Fitting a minibinder to a coil containing protein from Bacillaceae

The site on this target, a coil containing protein from Bacillaceae, poses a problem of mixed chemistry. Its helices present hydrophobic side chains and bare glycines right beside glutamates and arginines, so a binder has to cover greasy surface while accommodating charges of both signs. Every structure and outcome described here is a computed prediction, untested at the bench.

The target sequence is: MYKKITLANIERNNRCQLTDEQFKDVRKEIEYAIDGLNKGIEEGRDYFLDSYMRGYDCELIGMKRICSSIGISIFVNKEE

The starting minibinder, of 76 residues, is: MTKEEQKKAILTAYENTVKETAKIVIEEIAEIFGLPEEEATEKFKEELAIKELPNFFIVVGRVYPFKERIAKIIDQ

Predicted starting complex, target first:
């Protein structure tokens, strides 16, 4: 189980059609979302199951899928 | 991709996230309670009804507002 998620990198692929300004805004939203995940991990909140990390893993994966759909890859470090 | 195509891709990614996450939760319920998949699925639905939460909220809570914010940036 990891205690903290940090943003390692964000990459645009050749198919990403965001302007530099839009990409800058997307980076801010990703940072905000990761901060929210870390606050939840720190506070120990869980949604349904006894596995706190599974819920946060699913949310992180979902954010990665959304960004990937518009040509953005998110790379994180998971601190144990 | 056009803006409309990008927004549709975001919605599809979100819907797939909901489906895959629900599958993971159901598998965990089946393991924890020793249930076959069909019974674990019914228990998952019962837990959602008891908590009065939409199916996707329990398992993808932060992802919904995230997709909304990304979609707004696309419209800029």
């Amino acid at each position: 189980m990891y205690k903290k998620i940090t943003l390692a990198n964000i990459e645009r692929n050749n198919r990403c059609q965001l302007t530099d300004e839009q990409f800058k805004d997307v980076r801010k939203e990703i940072e905000y979302a990761i901060d929210g995940l870390n606050k939840g991990i720190e506070e120990g909140r869980d949604y349904f199951l006894d596995s706190y990390m599974r819920g946060y893993d699913c949310e992180l994966i979902g954010m990665k899928r959304i960004c990937s759909s518009i040509g953005i890859s998110i790379f994180v470090n998971k601190e144990e | 991709m056009t803006k409309e195509e990008q927004k549709k891709a975001i919605l599809t990614a979100y819907e797939n996230t909901v489906k895959e996450t629900a599958k993971i939760v159901i598998e965990e319920i089946a393991e924890i309670f020793g249930l076959p998949e069909e019974e674990a699925t019914e228990k998952f639905k019962e837990e959602l009804a008891i908590k009065e939460l939409p199916n996707f909220f329990i398992v993808v809570g932060r992802v919904y507002p995230f997709k909304e914010r990304i979609a707004k940036i696309i419209d800029q």

The binder docks mainly through its first and third helices. Each mutant is made from, and compared with, the best design so far, which I call the reference. At the outset that is the starting design.

Swapping glutamate 47 to leucine, phenylalanine 66 to glutamine and isoleucine 73 to histidine leaves a much weaker predicted binder. No reliable complex emerges, so we have only the old contacts to read. Binder Phe66 sits among target Glu29, Ile30, Ala33, Met63, Ile66 and Cys67, a largely nonpolar pocket that an amide would probably fill poorly. The other swaps also alter interface residues and may share the blame.

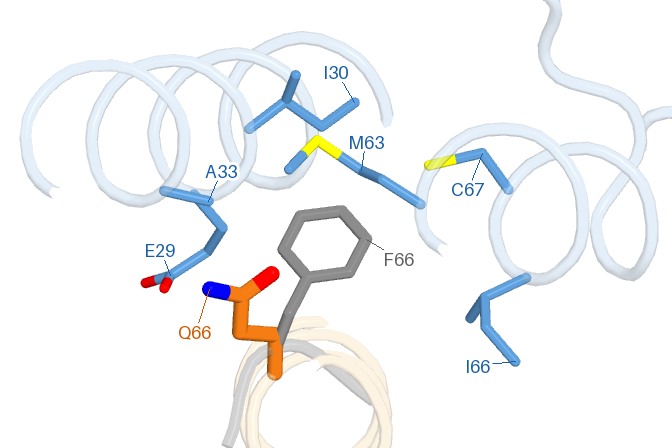
Phenylalanine 66 to glutamine, with the old side chain gray, the new one orange, and target residues including Ile30, Ala33, Met63 and Ile66 blue. In every panel, a dashed line is a polar contact in that particular model; the text counts only contacts that most of the models share.

With alanine 13 to tryptophan and isoleucine 73 to leucine, the computed verdict is strongly destabilizing for binding. This mutant cannot be placed with confidence either. Binder Ala13 lies against target Arg65 and Ile66, where I suspect an indole has no room, although leucine could also disturb the fit against target Gln22, Asp25 and Val26.

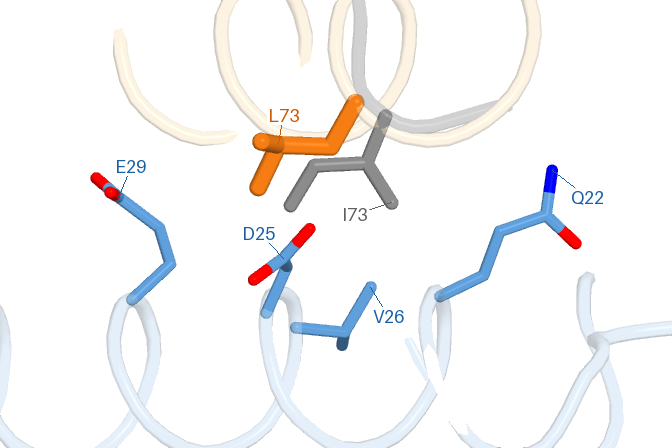
Isoleucine 73 to leucine, beside target Gln22, Asp25, Val26 and Glu29.

Next to the reference, the mutant with arginine 69 to alanine and isoleucine 73 to methionine is predicted to bind about equally well. Binder Ala69 still touches target Glu29 but gives up the salt bridge to it and the packing against target Tyr32. Binder Met73 keeps the backbone hydrogen bond to target Gln22 and reaches Glu29. Either the salt bridge is worth little or methionine compensates. Neither swap is kept.

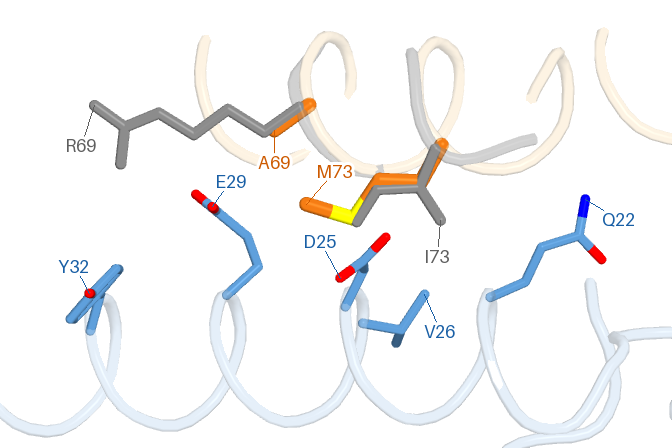
Isoleucine 73 to methionine and arginine 69 to alanine, with target Gln22, Asp25, Val26, Glu29 and Tyr32.

For alanine 13 to glycine with phenylalanine 66 to tyrosine, the modelled interface binds worse. Binder Tyr66 makes a hydrogen bond to the backbone of target Met63 but loses touch with target Glu29 and Ile30, while binder Gly13 only grazes target Arg65 and Ile66. Packing also thins at binder Val25 and Val63. The new bond apparently cannot repay these losses, and glycine may loosen the first helix.

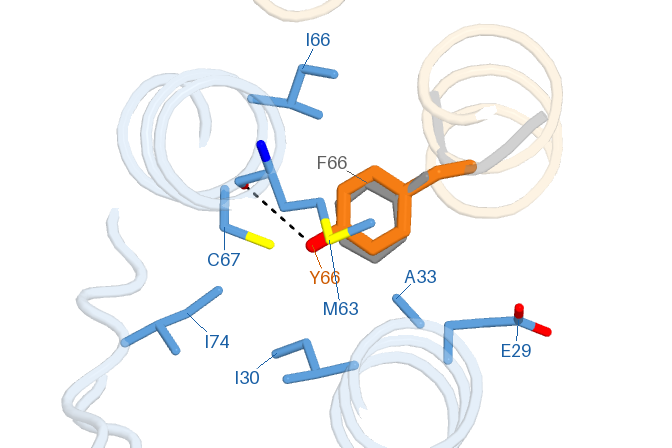
Phenylalanine 66 to tyrosine, among target Glu29, Ile30, Ala33, Met63, Ile66 and Cys67.

Changing glutamate 28 to arginine, valine 63 to isoleucine and arginine 69 to proline gives a binder expected to be far weaker. The salt bridges from binder Glu28 to target Arg54 and from binder Arg69 to target Glu29 both disappear, and binder Ile63 lacks valine's contact with target Gly62. Proline also removes a backbone hydrogen bond donor within the third helix, so there are several plausible causes.

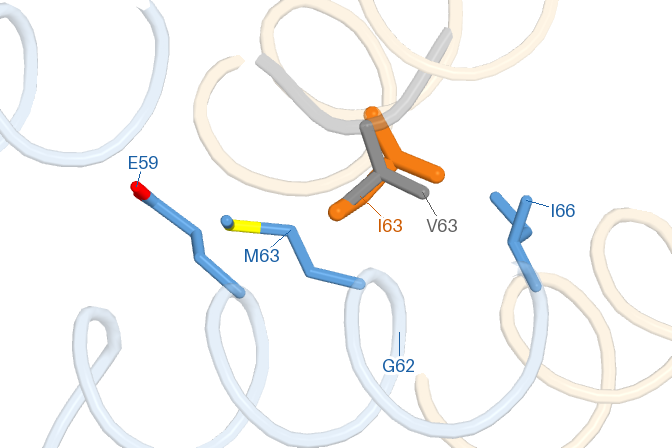
Valine 63 to isoleucine, facing target Glu59, Gly62, Met63 and Ile66.

The combination of valine 63 to threonine and isoleucine 74 to leucine is predicted to destabilize binding severely, and it yields no trustworthy pose. Threonine has nearly valine's shape but brings a hydroxyl to where the binder rests on target Glu59 and Gly62, which may carry a desolvation cost. Binder Ile74 bonds to target Gln22 through its backbone, so that contact says little about leucine's effect.

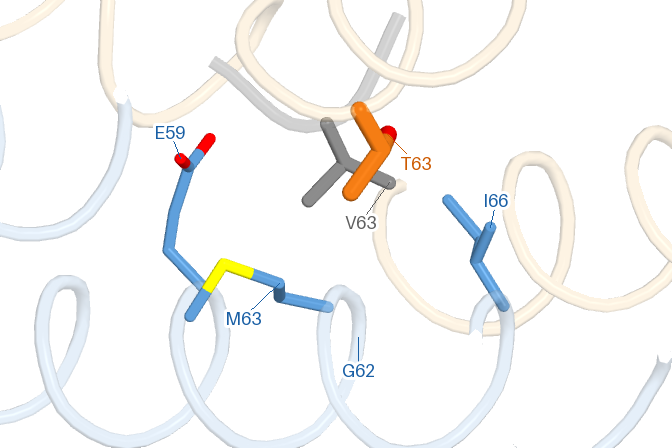
Valine 63 to threonine, facing target Glu59, Gly62, Met63 and Ile66.

Compared with the reference, the mutant carrying glutamine 6 to serine, glutamate 20 to lysine and threonine 21 to alanine is computed to bind far worse. Its placement is uncertain. In the reference, binder Gln6 leans on target Ile70 and binder Thr21 on target Cys58, and shorter side chains may forfeit that packing. The lysine also puts a positive charge near target Arg65.

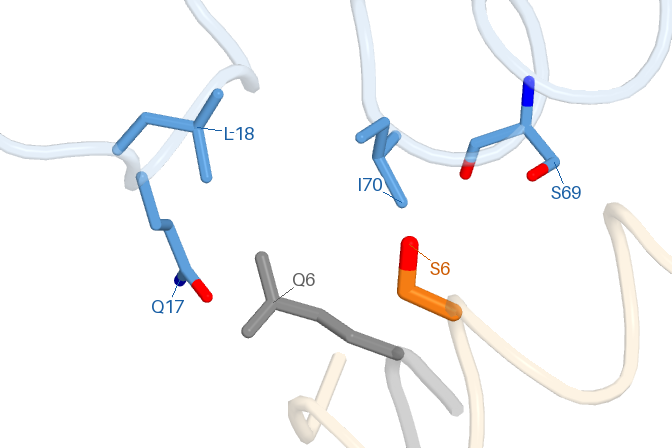
Glutamine 6 to serine, with the mutant laid onto the reference pose near target Gln17, Leu18, Ser69 and Ile70.

With isoleucine 10 to histidine and isoleucine 24 to valine, the interface is predicted to hold less well. Binder His10 trades hydrophobic packing against target Ile66 and Ile70 for a hydrogen bond to target Ser69. Binder Val24 keeps target Arg54 and adds Cys58, while contacts slip at binder Val25, Val63 and Ile74. Uncovering the target isoleucines seems the likelier cost, though the swaps are not tested separately.

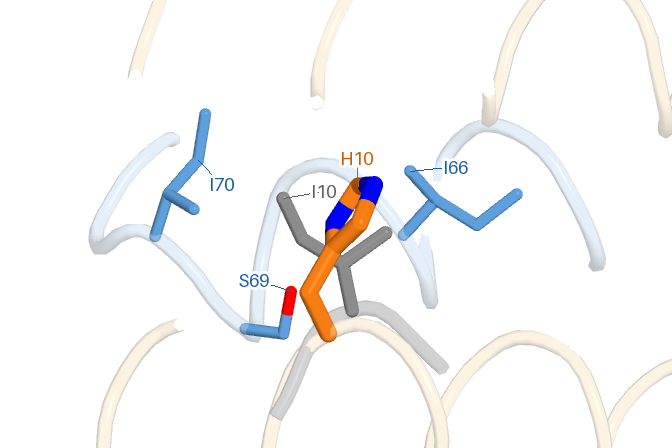
Isoleucine 10 to histidine, beside target Ile66, Ser69 and Ile70.

Swapping valine 25 to tryptophan and isoleucine 73 to threonine leaves an about equally good binder in the prediction. Binder Trp25 loses valine's contact with target Phe48 and merely brushes Leu49. Binder Thr73 still lies against target Gln22, Asp25 and Val26, though without the backbone hydrogen bond. Both positions appear to have some latitude, but the reference stays as it is.

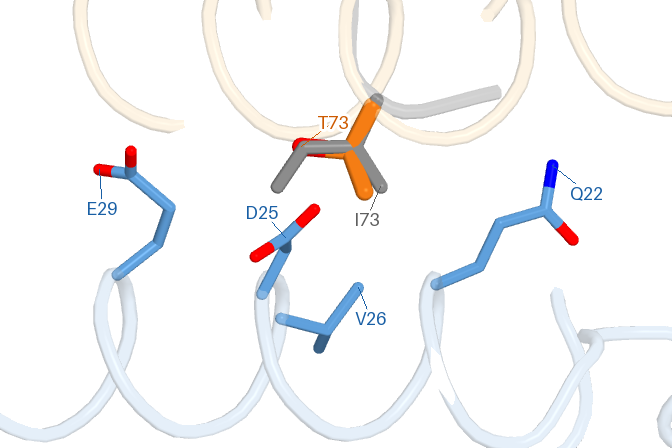
Isoleucine 73 to threonine, beside target Gln22, Asp25, Val26 and Glu29.

For isoleucine 10 to tryptophan with threonine 17 to asparagine, the predicted effect on binding is heavily destabilizing. There is no dependable complex to inspect. Tryptophan is hydrophobic but may be too bulky against target Ile66 and Ile70, and asparagine may sit less comfortably than threonine over target Gly62.

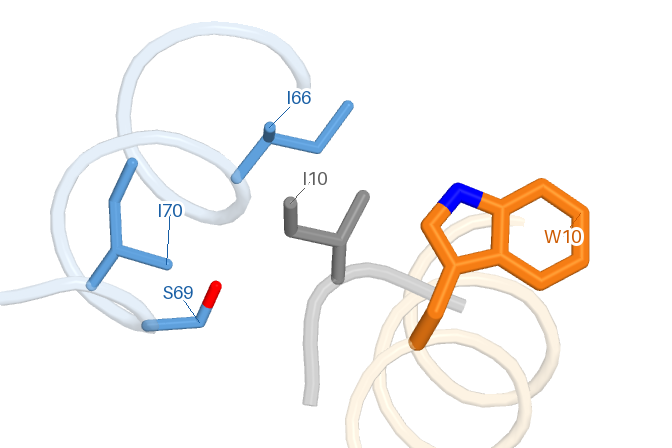
Isoleucine 10 to tryptophan, with the mutant laid onto the reference pose beside target Ile66, Ser69 and Ile70.

Set against the reference, the mutant with methionine 1 to tyrosine and arginine 69 to glutamine is expected to bind about as well. Binder Tyr1 preserves the backbone hydrogen bond to target Gln17, and binder Gln6 gains a bond there as binder Ile74 loses its own to target Gln22. Binder Gln69 touches target Glu29 without a salt bridge, suggesting again that this ion pair is dispensable. The swaps are not carried forward.

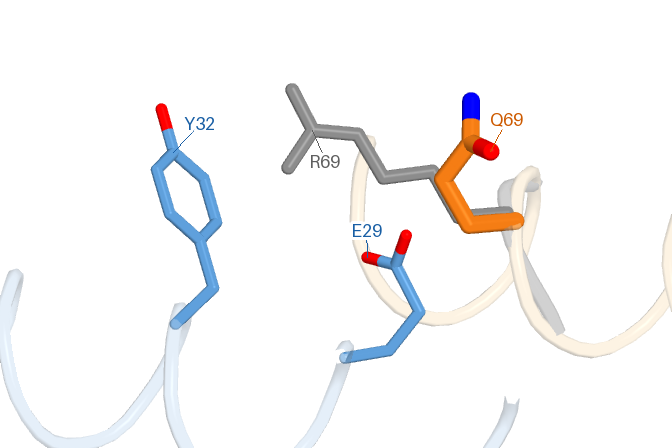
Arginine 69 to glutamine, with target Glu29 and Tyr32.

For valine 63 to glutamate with arginine 69 to leucine, the computed interface binds far worse. Binder Glu63 makes no lasting contact, and its neighbour Arg62 loses both its salt bridge to target Glu59 and its hydrogen bond to the backbone of target Gly36. Binder Leu69 touches target Glu29 much as the tolerated alanine and glutamine do, so I suspect repulsion between the new carboxylate and target Glu59.

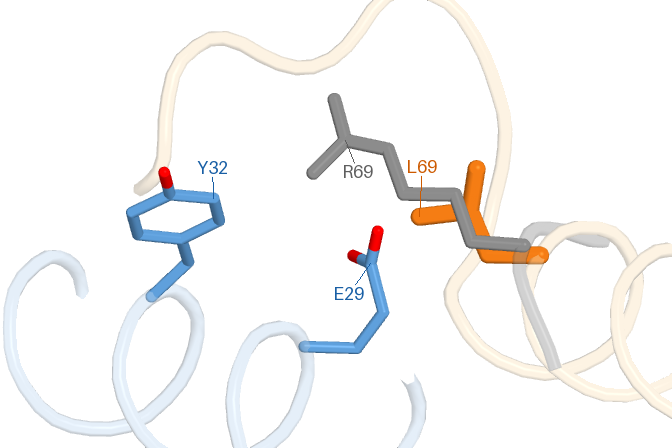
Arginine 69 to leucine, with target Glu29 and Tyr32.

Changing glycine 61 to arginine, arginine 62 to methionine and isoleucine 73 to lysine leaves a weaker predicted binder. Binder Arg61 loses glycine's backbone hydrogen bond to target Glu59. Binder Met62 still touches that glutamate but cannot reproduce arginine's polar bonds. Binder Lys73 forms a salt bridge to target Glu29 while letting go of Gln22, and this apparently does not offset the losses around target Glu59.

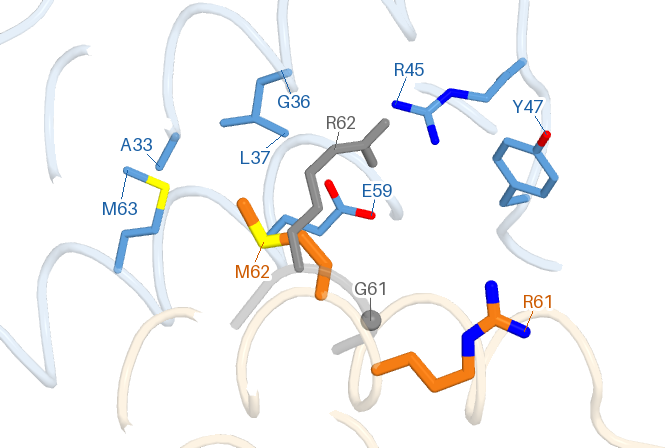
Arginine 62 to methionine and glycine 61 to arginine, near target Gly36, Leu37, Arg45 and Glu59.

Together, phenylalanine 66 to tyrosine, isoleucine 70 to phenylalanine and isoleucine 73 to leucine are computed to be strongly destabilizing for binding. No convincing pose results. Binder Ile70 normally fits against target Val26, Glu29 and Ile66, a helical turn from binder Phe66, and enlarging both side chains may overfill the space between the target helices.

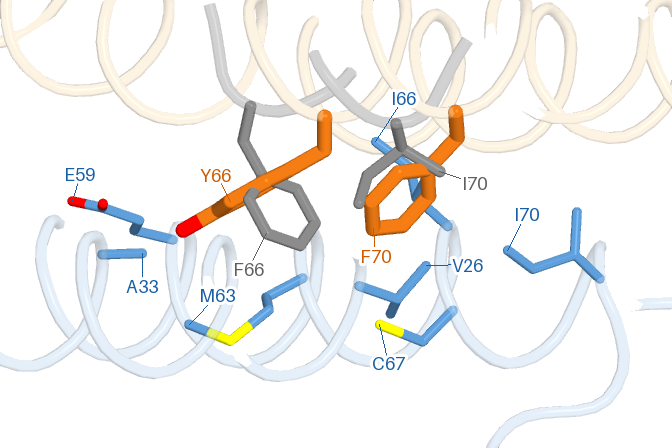
Phenylalanine 66 to tyrosine and isoleucine 70 to phenylalanine, among target Val26, Ala33, Met63, Ile66 and Cys67.

Next to the reference, the mutant with phenylalanine 66 to tryptophan and isoleucine 73 to valine is predicted to bind much worse. Its docking is again unresolved. Glutamine, tyrosine and tryptophan at binder position 66 have now all accompanied losses, which suggests a pocket matched to phenylalanine in size and polarity, although each comes with other swaps.

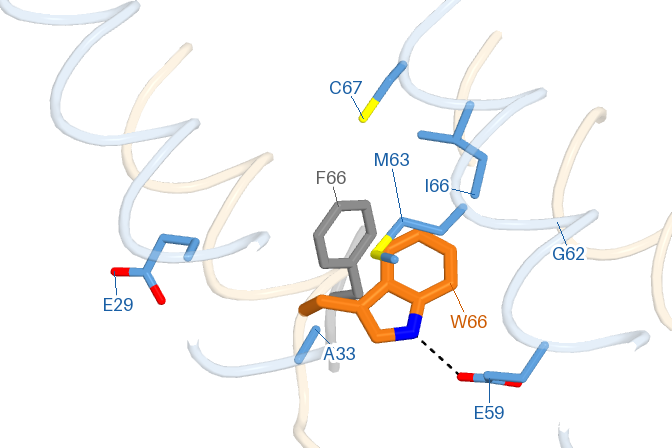
Phenylalanine 66 to tryptophan, among target Ala33, Gly62, Met63, Ile66 and Cys67.

With threonine 2 to histidine and valine 60 to histidine, the interface is expected to bind far worse, and the binder finds no reliable position. In the reference, binder Thr2 only skims target Gln17, and binder Val60 hardly reaches target Glu59. These contacts do not explain so large a loss.

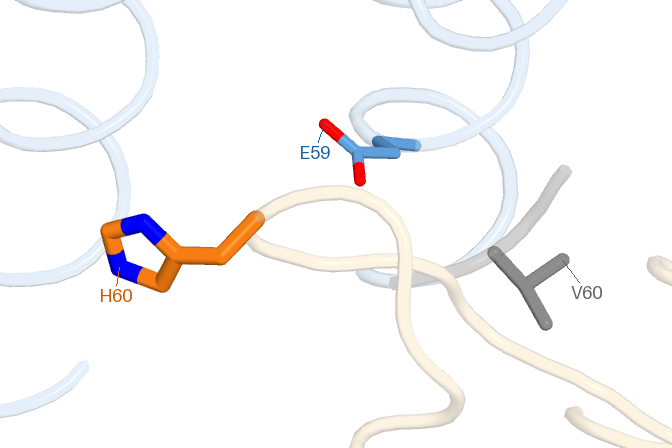
Valine 60 to histidine, with the mutant laid onto the reference pose near target Glu59.

Swapping isoleucine 24 to valine and isoleucine 73 to glutamine leaves a stronger predicted binder. Binder Val24 again adds target Cys58 to its contact with Arg54. Binder Gln73 keeps the backbone hydrogen bond to target Gln22 and the packing against Asp25 and Val26, and its amide may suit this acidic edge better than a hydrocarbon does. Valine also appears in the weaker mutant with histidine at binder position 10, and neither swap can be credited alone. Both pass into the new reference.

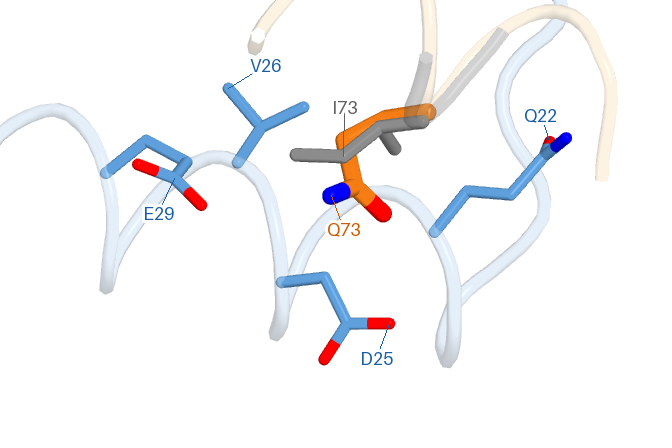
Isoleucine 73 to glutamine, beside target Gln22, Asp25, Val26 and Glu29.

For glutamate 28 to isoleucine, asparagine 55 to valine and proline 65 to aspartate, the computed verdict is stabilizing for binding. In the current reference, binder Glu28 simply rests against target Arg54, and isoleucine extends that packing to target Ser51. Binder Val55 leaves target Tyr47 and Phe48 for a glancing approach to Tyr52 and Gly55. Binder position 65 has no persistent contact before or after, so any benefit there may come from relieving the helix of a proline. Elsewhere, binder Gln73 gains a hydrogen bond to target Glu29, and binder Gln6 and Arg69 recover their packing against target Ile70 and Tyr32, respectively. All three swaps join the reference, their individual shares unknown.

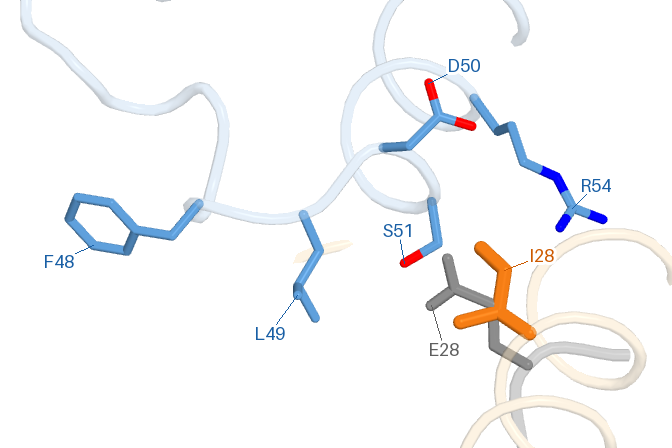
Glutamate 28 to isoleucine, near target Phe48, Leu49, Asp50, Ser51 and Arg54.

Compared with that reference, the mutant with isoleucine 10 to arginine, tyrosine 14 to glutamate and glutamate 31 to arginine is predicted to bind far worse. Binder Arg10 and Glu14 find no stable partner on the target, and binder Arg31 touches target Ile61 in place of the salt bridge to Arg54. The binder shifts, gaining contacts with target Leu18 and Leu49 but losing those made by its own Met1, Gln6 and Ala13. Charges facing a hydrophobic patch, along with the reversed charge near target Arg54, plausibly dislodge the first helix. The swaps are dropped.

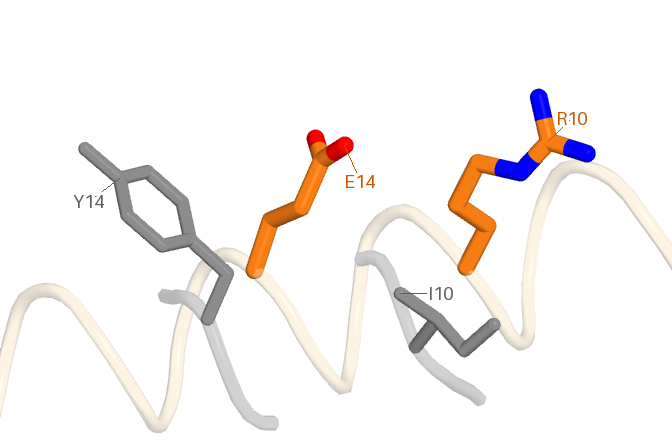
Isoleucine 10 to arginine and tyrosine 14 to glutamate, with the old binder laid onto the new pose and no target residue close enough to draw.

The best design overall therefore carries isoleucine 24 to valine, glutamate 28 to isoleucine, asparagine 55 to valine, proline 65 to aspartate and isoleucine 73 to glutamine. It is predicted to bind far better than the starting design, and its interface is modelled with confidence.

Its sequence is: MTKEEQKKAILTAYENTVKETAKVVIEIIAEIFGLPEEEATEKFKEELAIKELPVFFIVVGRVYDFKERIAKQIDQ

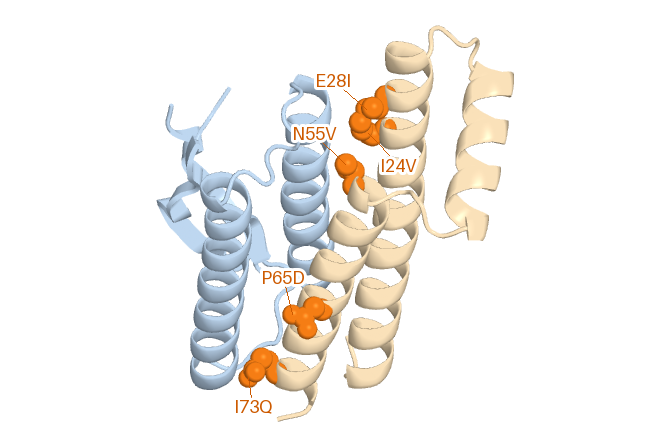
The whole final complex, with the target pale blue, the binder pale orange and the side chains that differ from the start as orange spheres.

What the predictions favor against this target is a closely fitted hydrophobic center, with the caution that every mutant combines swaps. On the binder's third helix, that means Phe66 in the pocket formed by target Ile30, Ala33, Met63, Ile66 and Cys67, flanked by binder Val63 over target Gly62 and binder Ile70 against target Val26 and Ile66. On the first helix, it means binder Ile10 covering target Ile66 and Ile70, followed by the compact binder residues Ala13, Thr17, Thr21 and Val24 running along the target helix to Cys58.

Around that center, the predictions favor complementary polar groups. Binder Arg62 links target Glu59 with the backbone of Gly36, and binder Gln73 bonds to target Glu29. Target Arg54 receives packing from binder Ile28 and salt bridges from binder Glu27 and Glu31. Binder positions 69 and 73 accept several kinds of side chain and look like reasonable places to explore. The swaps to avoid, on these predictions, are those that bring bulk or polarity to binder positions 10, 63 and 66, put large rings at 13 or 70, remove the arginine at 62, or set a like charge against target Glu59 or Arg54.